# Editing an antibody against ribosomal protein bS6

The binder covers a patch of strands, an adjoining loop and a helical stretch on the small ribosomal subunit protein bS6 from Tremblaya princeps. The surface mixes hydrophobic and charged side chains. Every structure and outcome here is computed rather than measured.

Target: MTYYDIAYIVDPRSQDPASLESDITRHVTACGGVVHGLENWGVTVLAYPVNGATRAVRCQAGIECHSRALSSIRRTLAHSALRHLVMKRRRNITDALLLALRAGAEGNSPRRRK

Starting antibody Fv: VH: QVQLVQSGAEVKKPGSSVKVSCKASGYTSDKDVDNWVRQAPGQGLEWMGRIIPKYGSTDYNGKFKGRVTITADKSTSTAYMELSSLRSEDTAVYYCARGINYNSYFEYWGQGTLVTVSS VL: DIVMTQTPLSLPVTPGEPASISCRSSKSVLDVFGALELYWYLQKPGQSPQLLIYQATERYSGVPDRFSGSGSGTDFTLKISRVEAEDVGVYYCAQGLELPFTFGGGTKVEIK

Modelled complex:
């Protein structure tokens, strides 16, 4: 089992953030994993429109699961979220939640949010 | 709305410690982040650190080399910043500043607390 | 640490005229959510700082519409379309992307 931190944004007019949290939880628990935390960080303004949205709800999930389960979670987020980023973490759910406040400006890093 | 009221001015000797309080009133949440920022006379703003009361987690500016301790008492809506091993260059106005719902911008500021460190 | 560089250091203005303040960050302040973590504060004489602009372009509640923020990546601008006497003070840009949070050196706006 590996710890993952998932940062994602949702257009609340087309996707209910709570429903997406439930979907993530279902995929994690179906594979014997654990959801360590789910945070709704509220609305933020985007620097540029994403699929026509200029505002989005910031969300974060701290999970523990097998890497096999992660493909289902990535697929769900690719379909339902405006953007997402999955990062592998050592054990510390508090660090995962704090990452949203320290999110790097690694513009050259390979990321799936695009 | 939120008001932040800080403890009064202090005069301290080098080598001592100071503890400044910041009491919040109005609508508050344990997801509201308590930050501390100082301003030496005639100088700019310098971030010192923060506490996230929901998780009890703290982050400090490494410039202070462990001299800063930030705490919060959720039952009284009061945050504290303690600066130890005071030096004359620590003479400054110390502000508490609040980021609402984890924001890293500070929507509310206390009135400031002048700490003077002199022999 | 992200270094925030403001220009000019001092900006004497005639009332009713526009003013423009530049802020450059040593690296991009775009976060993983797609938001710019770039802010503007005003410290009026004898007062605590107050938030003017968050996320580069958004006016905080109660801030007059003569204030506007713009920019992208590492280069940001605060504009005042017509300076008023109450706009005197020191303007600071700040980044909230990475710890430690950092401020620009300030720009003193004063009436000439």

Numbering runs sequentially along each chain. Binder residues always carry VH or VL, and all others belong to the target. Each mutant is made from, and compared with, the best design so far, called the incumbent.

## 1. VL F33→D

VL F33, in CDR-L1, rests against the target's strand residues A7, Y8, I9 and R58. Can a carboxylate replace the ring?

Result: The mutant ranks far lower, and the model finds no reliable way to dock it. Aspartate could in principle pair with R58, but it probably covers this largely hydrophobic patch poorly.

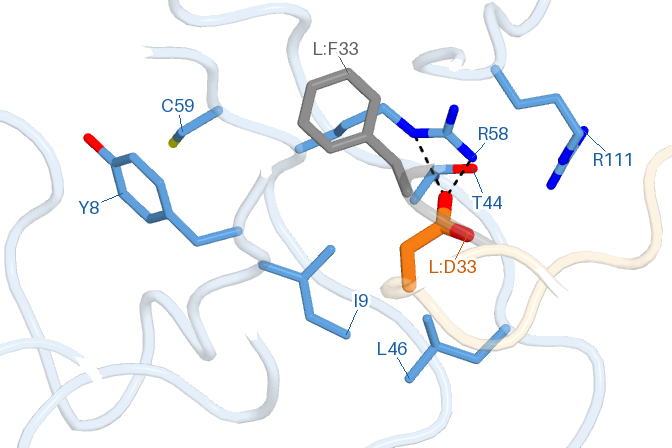
VL F33→D near target Y8, I9 and R58, with the old side chain gray, the new one orange and target residues blue. In every panel, a dashed line is a polar contact in that particular model; the text follows the consensus of the predictions, so the two can differ.

## 2. VH G56→D

VH G56, in CDR-H2, has no lasting contact with the target. What does an acidic side chain do here?

Result: Predicted binding is essentially unchanged. The aspartate finds no partner either, while the binder shifts and VL L97 leaves A105.

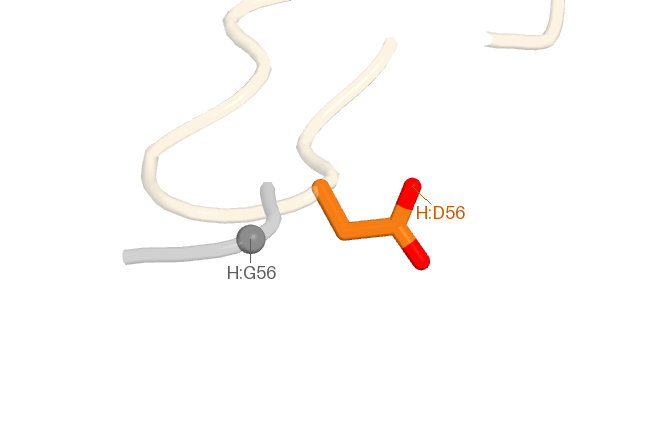
VH G56→D, with no target residue close enough to draw.

## 3. VL G34→M

VL G34, in CDR-L1, forms a backbone-to-backbone hydrogen bond with the target's loop residue A47. Is there room for a long side chain?

Result: The edit is predicted to boost binding, and this mutant becomes the incumbent. Methionine keeps the backbone bond and lies against Y48 and R83, plausibly filling space that glycine leaves empty. VL F33 also gains W41, VL V32 gains A7 and VH Y102 gains L101, though VL L97 loses A105.

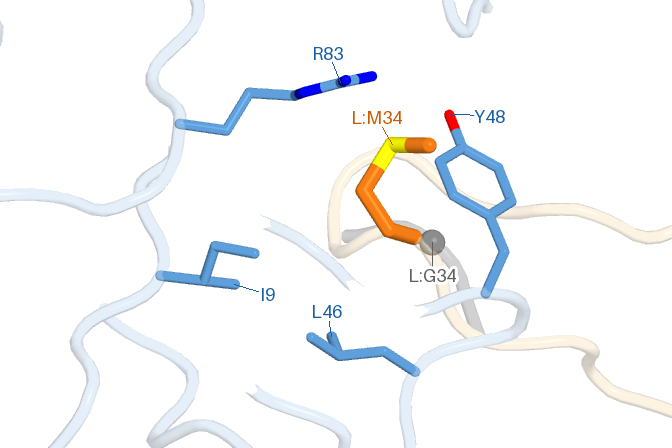
VL G34→M beside target I9, L46, Y48 and R83.

## 4. VL D31→T

VL D31, also in CDR-L1, has no consistent target partner. Does its charge matter?

Result: The edit is predicted to be harmless but brings no gain. Threonine stays out of contact too. The binder resettles, and VL F33 trades W41 for R83 and H84.

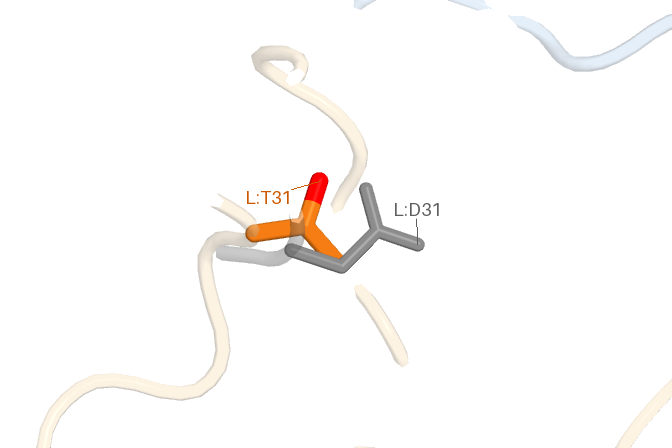
VL D31→T, with the old binder laid onto the new pose and no target residue near enough to draw.

## 5. VH D59→N

VH D59, in CDR-H2, lies against the helix residue R102 and forms a salt bridge with it. What happens with a neutral amide?

Result: The mutant ranks level with the incumbent. Asparagine loses the bridge and only grazes L99, while VL F33 reaches C59 and L101 in a shifted pose. The bridge seems dispensable, or the rearrangement offsets its loss.

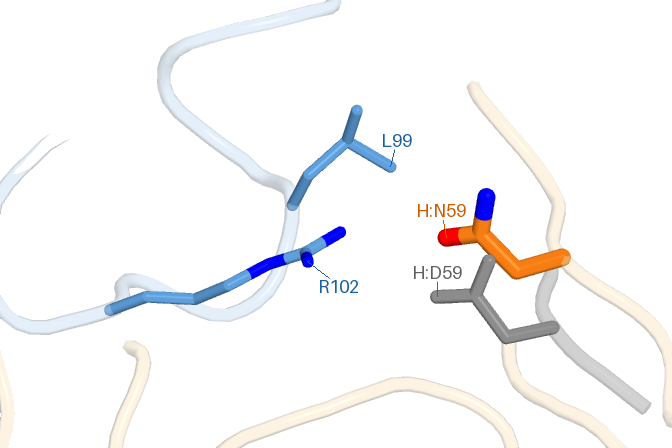
VH D59→N near target L99 and R102.

## 6. VL A35→G

VL A35, in CDR-L1, only brushes T44, V45 and A47. How much does one methyl group count?

Result: The edit is predicted to be very harmful, leaving no trustworthy binding pose. Such light contacts do not explain the drop. Glycine may loosen the loop that presents VL F33 and VL M34.

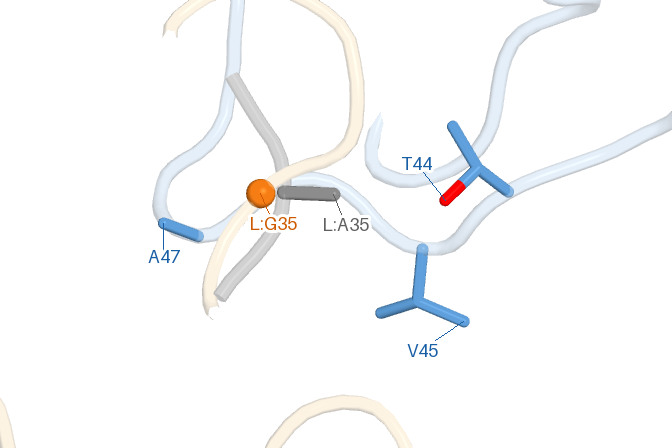
VL A35→G laid onto the earlier design's pose, near target T44, V45 and A47.

## 7. VH T58→Y

VH T58, in CDR-H2, makes no regular contact with the target. What changes with a large aromatic side chain?

Result: The modelled interaction is about as strong as before. Tyrosine just skims R112, probably too lightly to matter, and VL M34 loses R83.

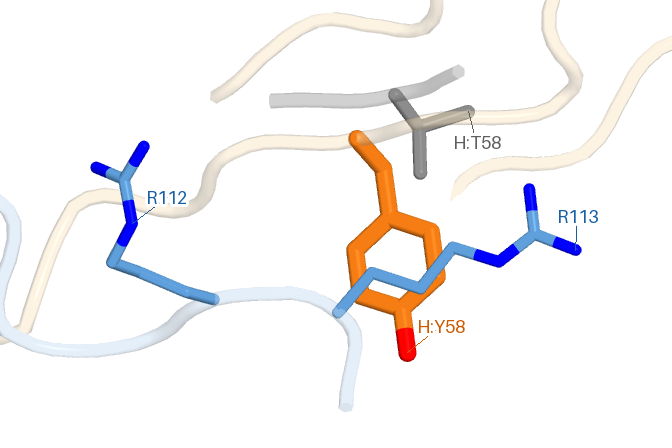
VH T58→Y near target R112 and R113.

## 8. VH K31→R

VH K31, in CDR-H1, lightly touches the strand residues E39 and N40. Does a different positive group suit them?

Result: The ranking hardly moves. Arginine only grazes E39 and forms no salt bridge, and VL V32 loses A7.

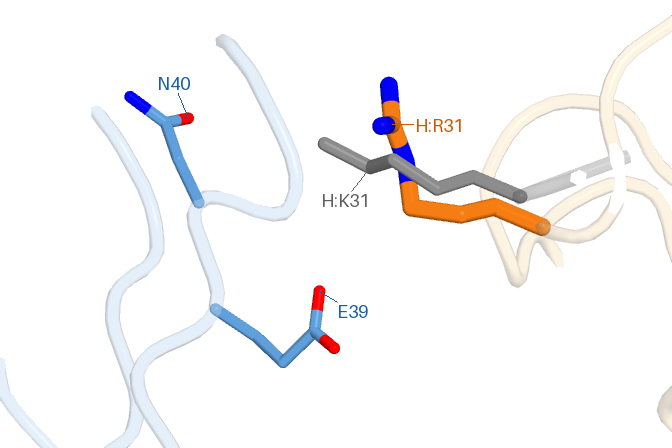
VH K31→R near target E39 and N40.

## 9. VL F33→I

In the incumbent, VL F33 contacts A7, I9, W41 and R58. Can a branched hydrophobic side chain do the ring's job?

Result: The modelled interaction gets much weaker. Isoleucine keeps only I9 and R58. As the pose shifts, VH N103 loses its hydrogen bond to R58, and a new salt bridge from VL D31 to R58 does not compensate. Together with the aspartate mutant, this suggests that the patch needs the ring's broad, flat shape as well as its hydrophobicity.

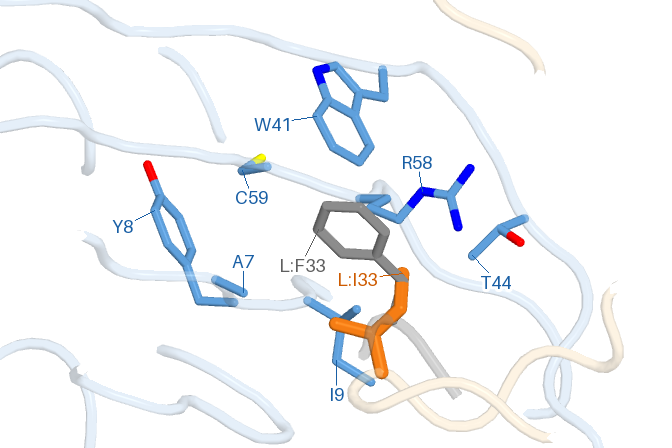
VL F33→I among target A7, I9, W41 and R58.

## 10. VH K31→M

VH K31 still sits at the edge of E39 and N40. How does an uncharged chain of similar length fare?

Result: This mutant ranks higher and takes over as incumbent. Methionine lies against E39, and the binder shifts. VH N101 swaps a hydrogen bond to the W41 backbone for one from its own backbone to R58, while VL F33 gains R83 and VL M34 gains V50. The contacts of VH Y102 with L101 and VL V32 with A7 disappear. Neither lysine nor arginine pairs with E39, so a neutral chain may simply settle there more easily.

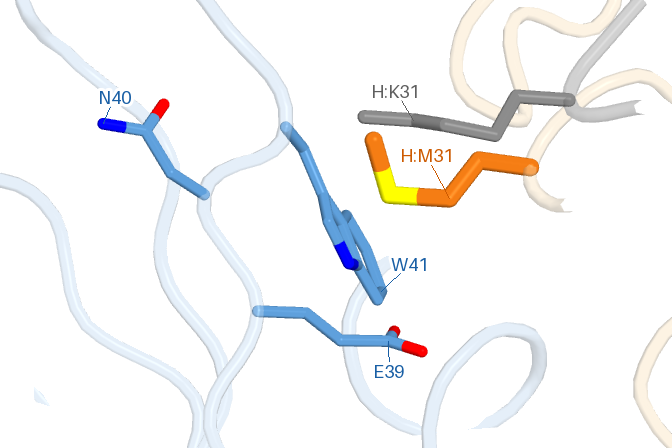
VH K31→M beside target E39, N40 and W41.

## 11. VH V33→F

VH V33, in CDR-H1, has no persistent target contact. What follows from enlarging it?

Result: The edit is predicted to diminish binding. The ring finds no target partner, and the pose moves. VL F33 gains W41 and R58, but VH M31 loses E39 and VH N101 loses R58. The added bulk may disturb neighboring binder loops.

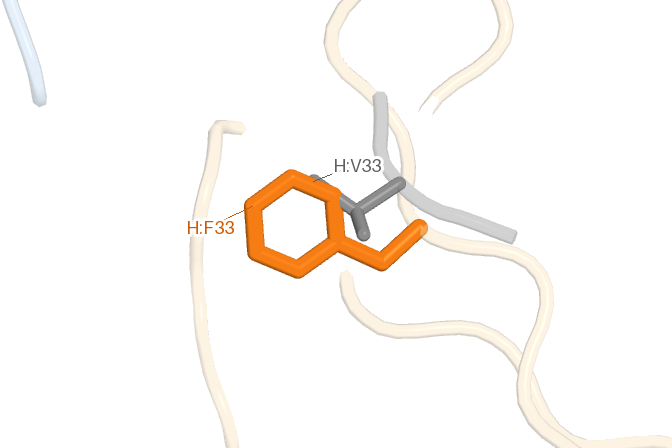
VH V33→F, with no target residue within drawing range.

## 12. VL M34→N

VL M34 now touches V50 and R83 while keeping its backbone bond to A47. Can a polar side chain serve here?

Result: Predicted binding holds steady, and methionine stays. Asparagine retains the A47 bond and V50 contact, leaves R83, and lies against Y48, hydrogen-bonding to both its backbone and side chain. This loop apparently accepts either polar or hydrophobic contact.

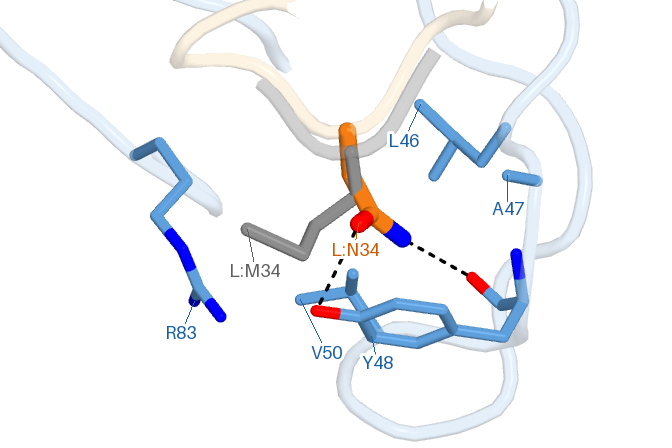
VL M34→N near target A47, Y48, V50 and R83.

## 13. VL L97→N

VL L97, in CDR-L3, rests on the target's A105. Does this position need to be hydrophobic?

Result: The swap is predicted to be harmless. Asparagine merely brushes G104, and the binder moves. New interactions, including VH D59 with R102 and VH R50 with the L101 backbone, may balance losses such as VH M31 with E39.

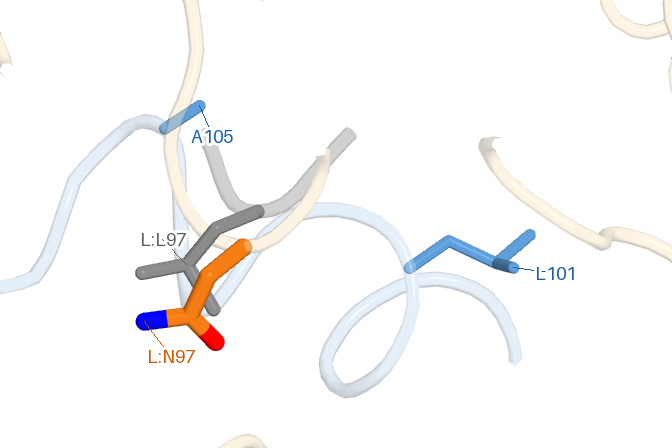
VL L97→N near target L101 and A105.

## 14. VL E98→L

VL E98, in CDR-L3, lies against R102 without a salt bridge. What does leucine make of this spot?

Result: The mutant ranks alongside the incumbent. Leucine touches R102, A105 and E106, and VH S57 gains a hydrogen bond to D95. More contacts do not necessarily mean stronger predicted binding.

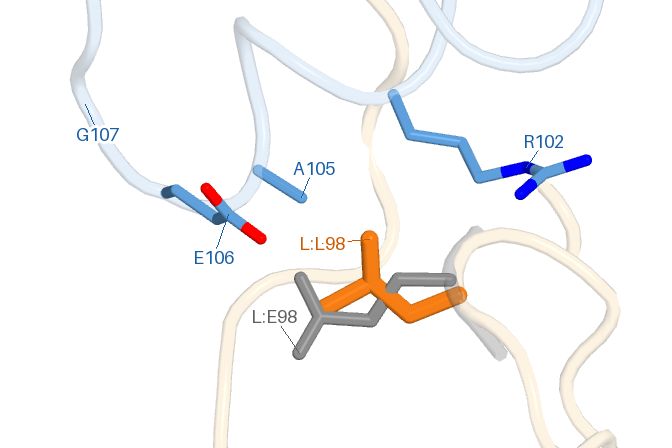
VL E98→L beside target R102, A105 and E106.

## 15. VL E98→Q

Glutamine keeps the shape of VL E98, which touches R102, but drops the charge. Does that matter?

Result: The modelled interaction is neither stronger nor weaker. Glutamine makes no stable contact, while VH D59 forms a salt bridge with R102. Three different side chains rank alike here, suggesting that the position contributes little.

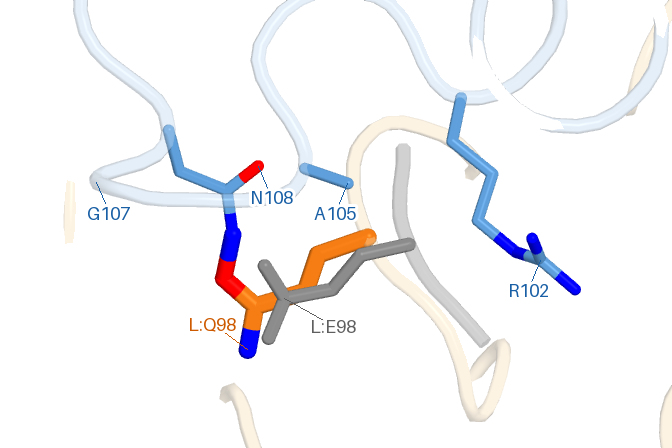
VL E98→Q near target R102 and A105.

## 16. VH R50→I

VH R50, in CDR-H2, leans on the target's helix residue L98. What happens with a shorter, uncharged side chain?

Result: The edit is predicted to be helpful and is carried forward. Isoleucine hardly reaches L98, so its own contact does not explain the gain. In the shifted pose, VH S57 hydrogen-bonds to D95, VL V32 meets L85 and VL F33 trades R83 for W41, while VL M34 loses V50. Removing a bulky charge beside a leucine may let the binder seat better.

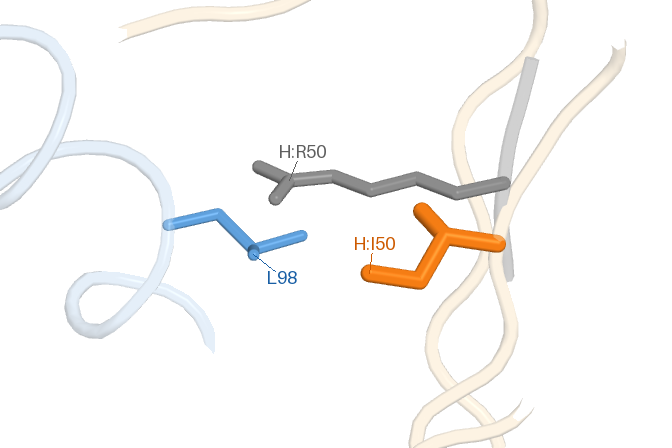
VH R50→I near target L98.

## 17. VH S104→I

VH S104, in CDR-H3, just reaches the target's L101. How does a hydrophobic side chain fare beside this leucine?

Result: The edit is predicted to diminish binding sharply. Isoleucine only grazes the target's L97 and L101, so the contacts offer no clear cause. Its branched bulk may distort the loop carrying VH Y102 and VH N103.

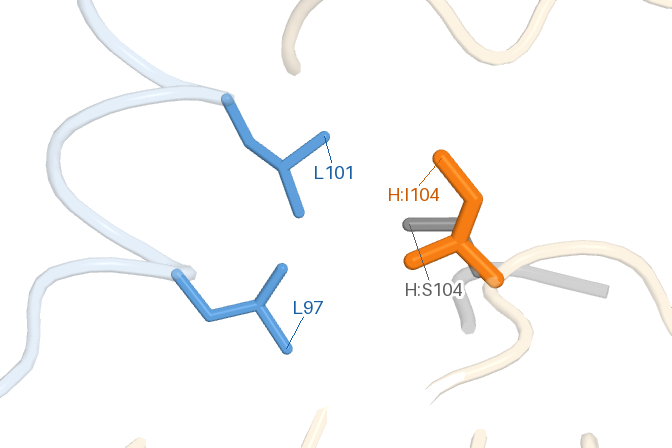
VH S104→I near target L97 and L101.

## What this target wants

The best design is mutant 16, which combines VL G34→M, VH K31→M and VH R50→I. It ranks far higher than the start and has a confidently predicted interface.

Final design: VH: QVQLVQSGAEVKKPGSSVKVSCKASGYTSDMDVDNWVRQAPGQGLEWMGIIIPKYGSTDYNGKFKGRVTITADKSTSTAYMELSSLRSEDTAVYYCARGINYNSYFEYWGQGTLVTVSS VL: DIVMTQTPLSLPVTPGEPASISCRSSKSVLDVFMALELYWYLQKPGQSPQLLIYQATERYSGVPDRFSGSGSGTDFTLKISRVEAEDVGVYYCAQGLELPFTFGGGTKVEIK

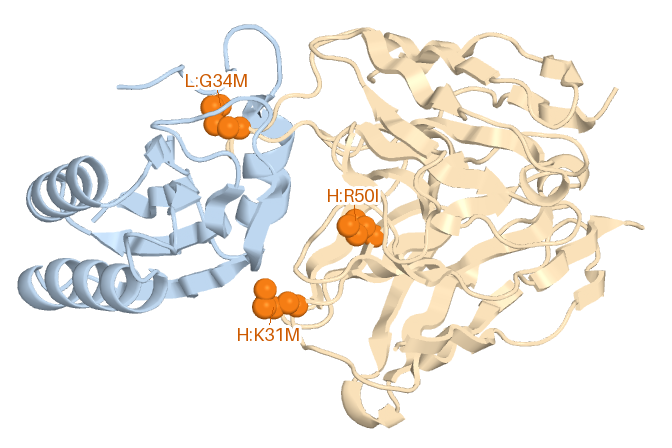
The final complex, with the target pale blue, the binder pale orange and side chains that differ from the start as orange spheres.

The predictions favor an interface centered on CDR-L1. VL F33 lays an aromatic ring across A7, Y8, I9, W41 and R58. VL position 34 keeps its backbone bond to A47 and does best with a side chain that reaches the loop around Y48, whether methionine or asparagine.

Around this core, VH K54, VH Y55 and VH Y102 offer charge or hydrogen bonds to E39, and VH N103 hydrogen-bonds to R58. VL Q55 bonds to T44 and V45, VL E58 pairs with R55, and VH I52 covers the target's L97 and L98. These positions are never edited, so their importance is inferred from the model alone.

The predictions also favor uncharged, hydrophobic side chains at VH positions 31 and 50, although neither is a firm contact in the final model. The edits tried at VL positions 97 and 98 make little difference. They argue against removing the VL F33 ring, putting glycine at VL A35, or adding bulk at VH V33 or VH S104, since even residues with little target contact can matter.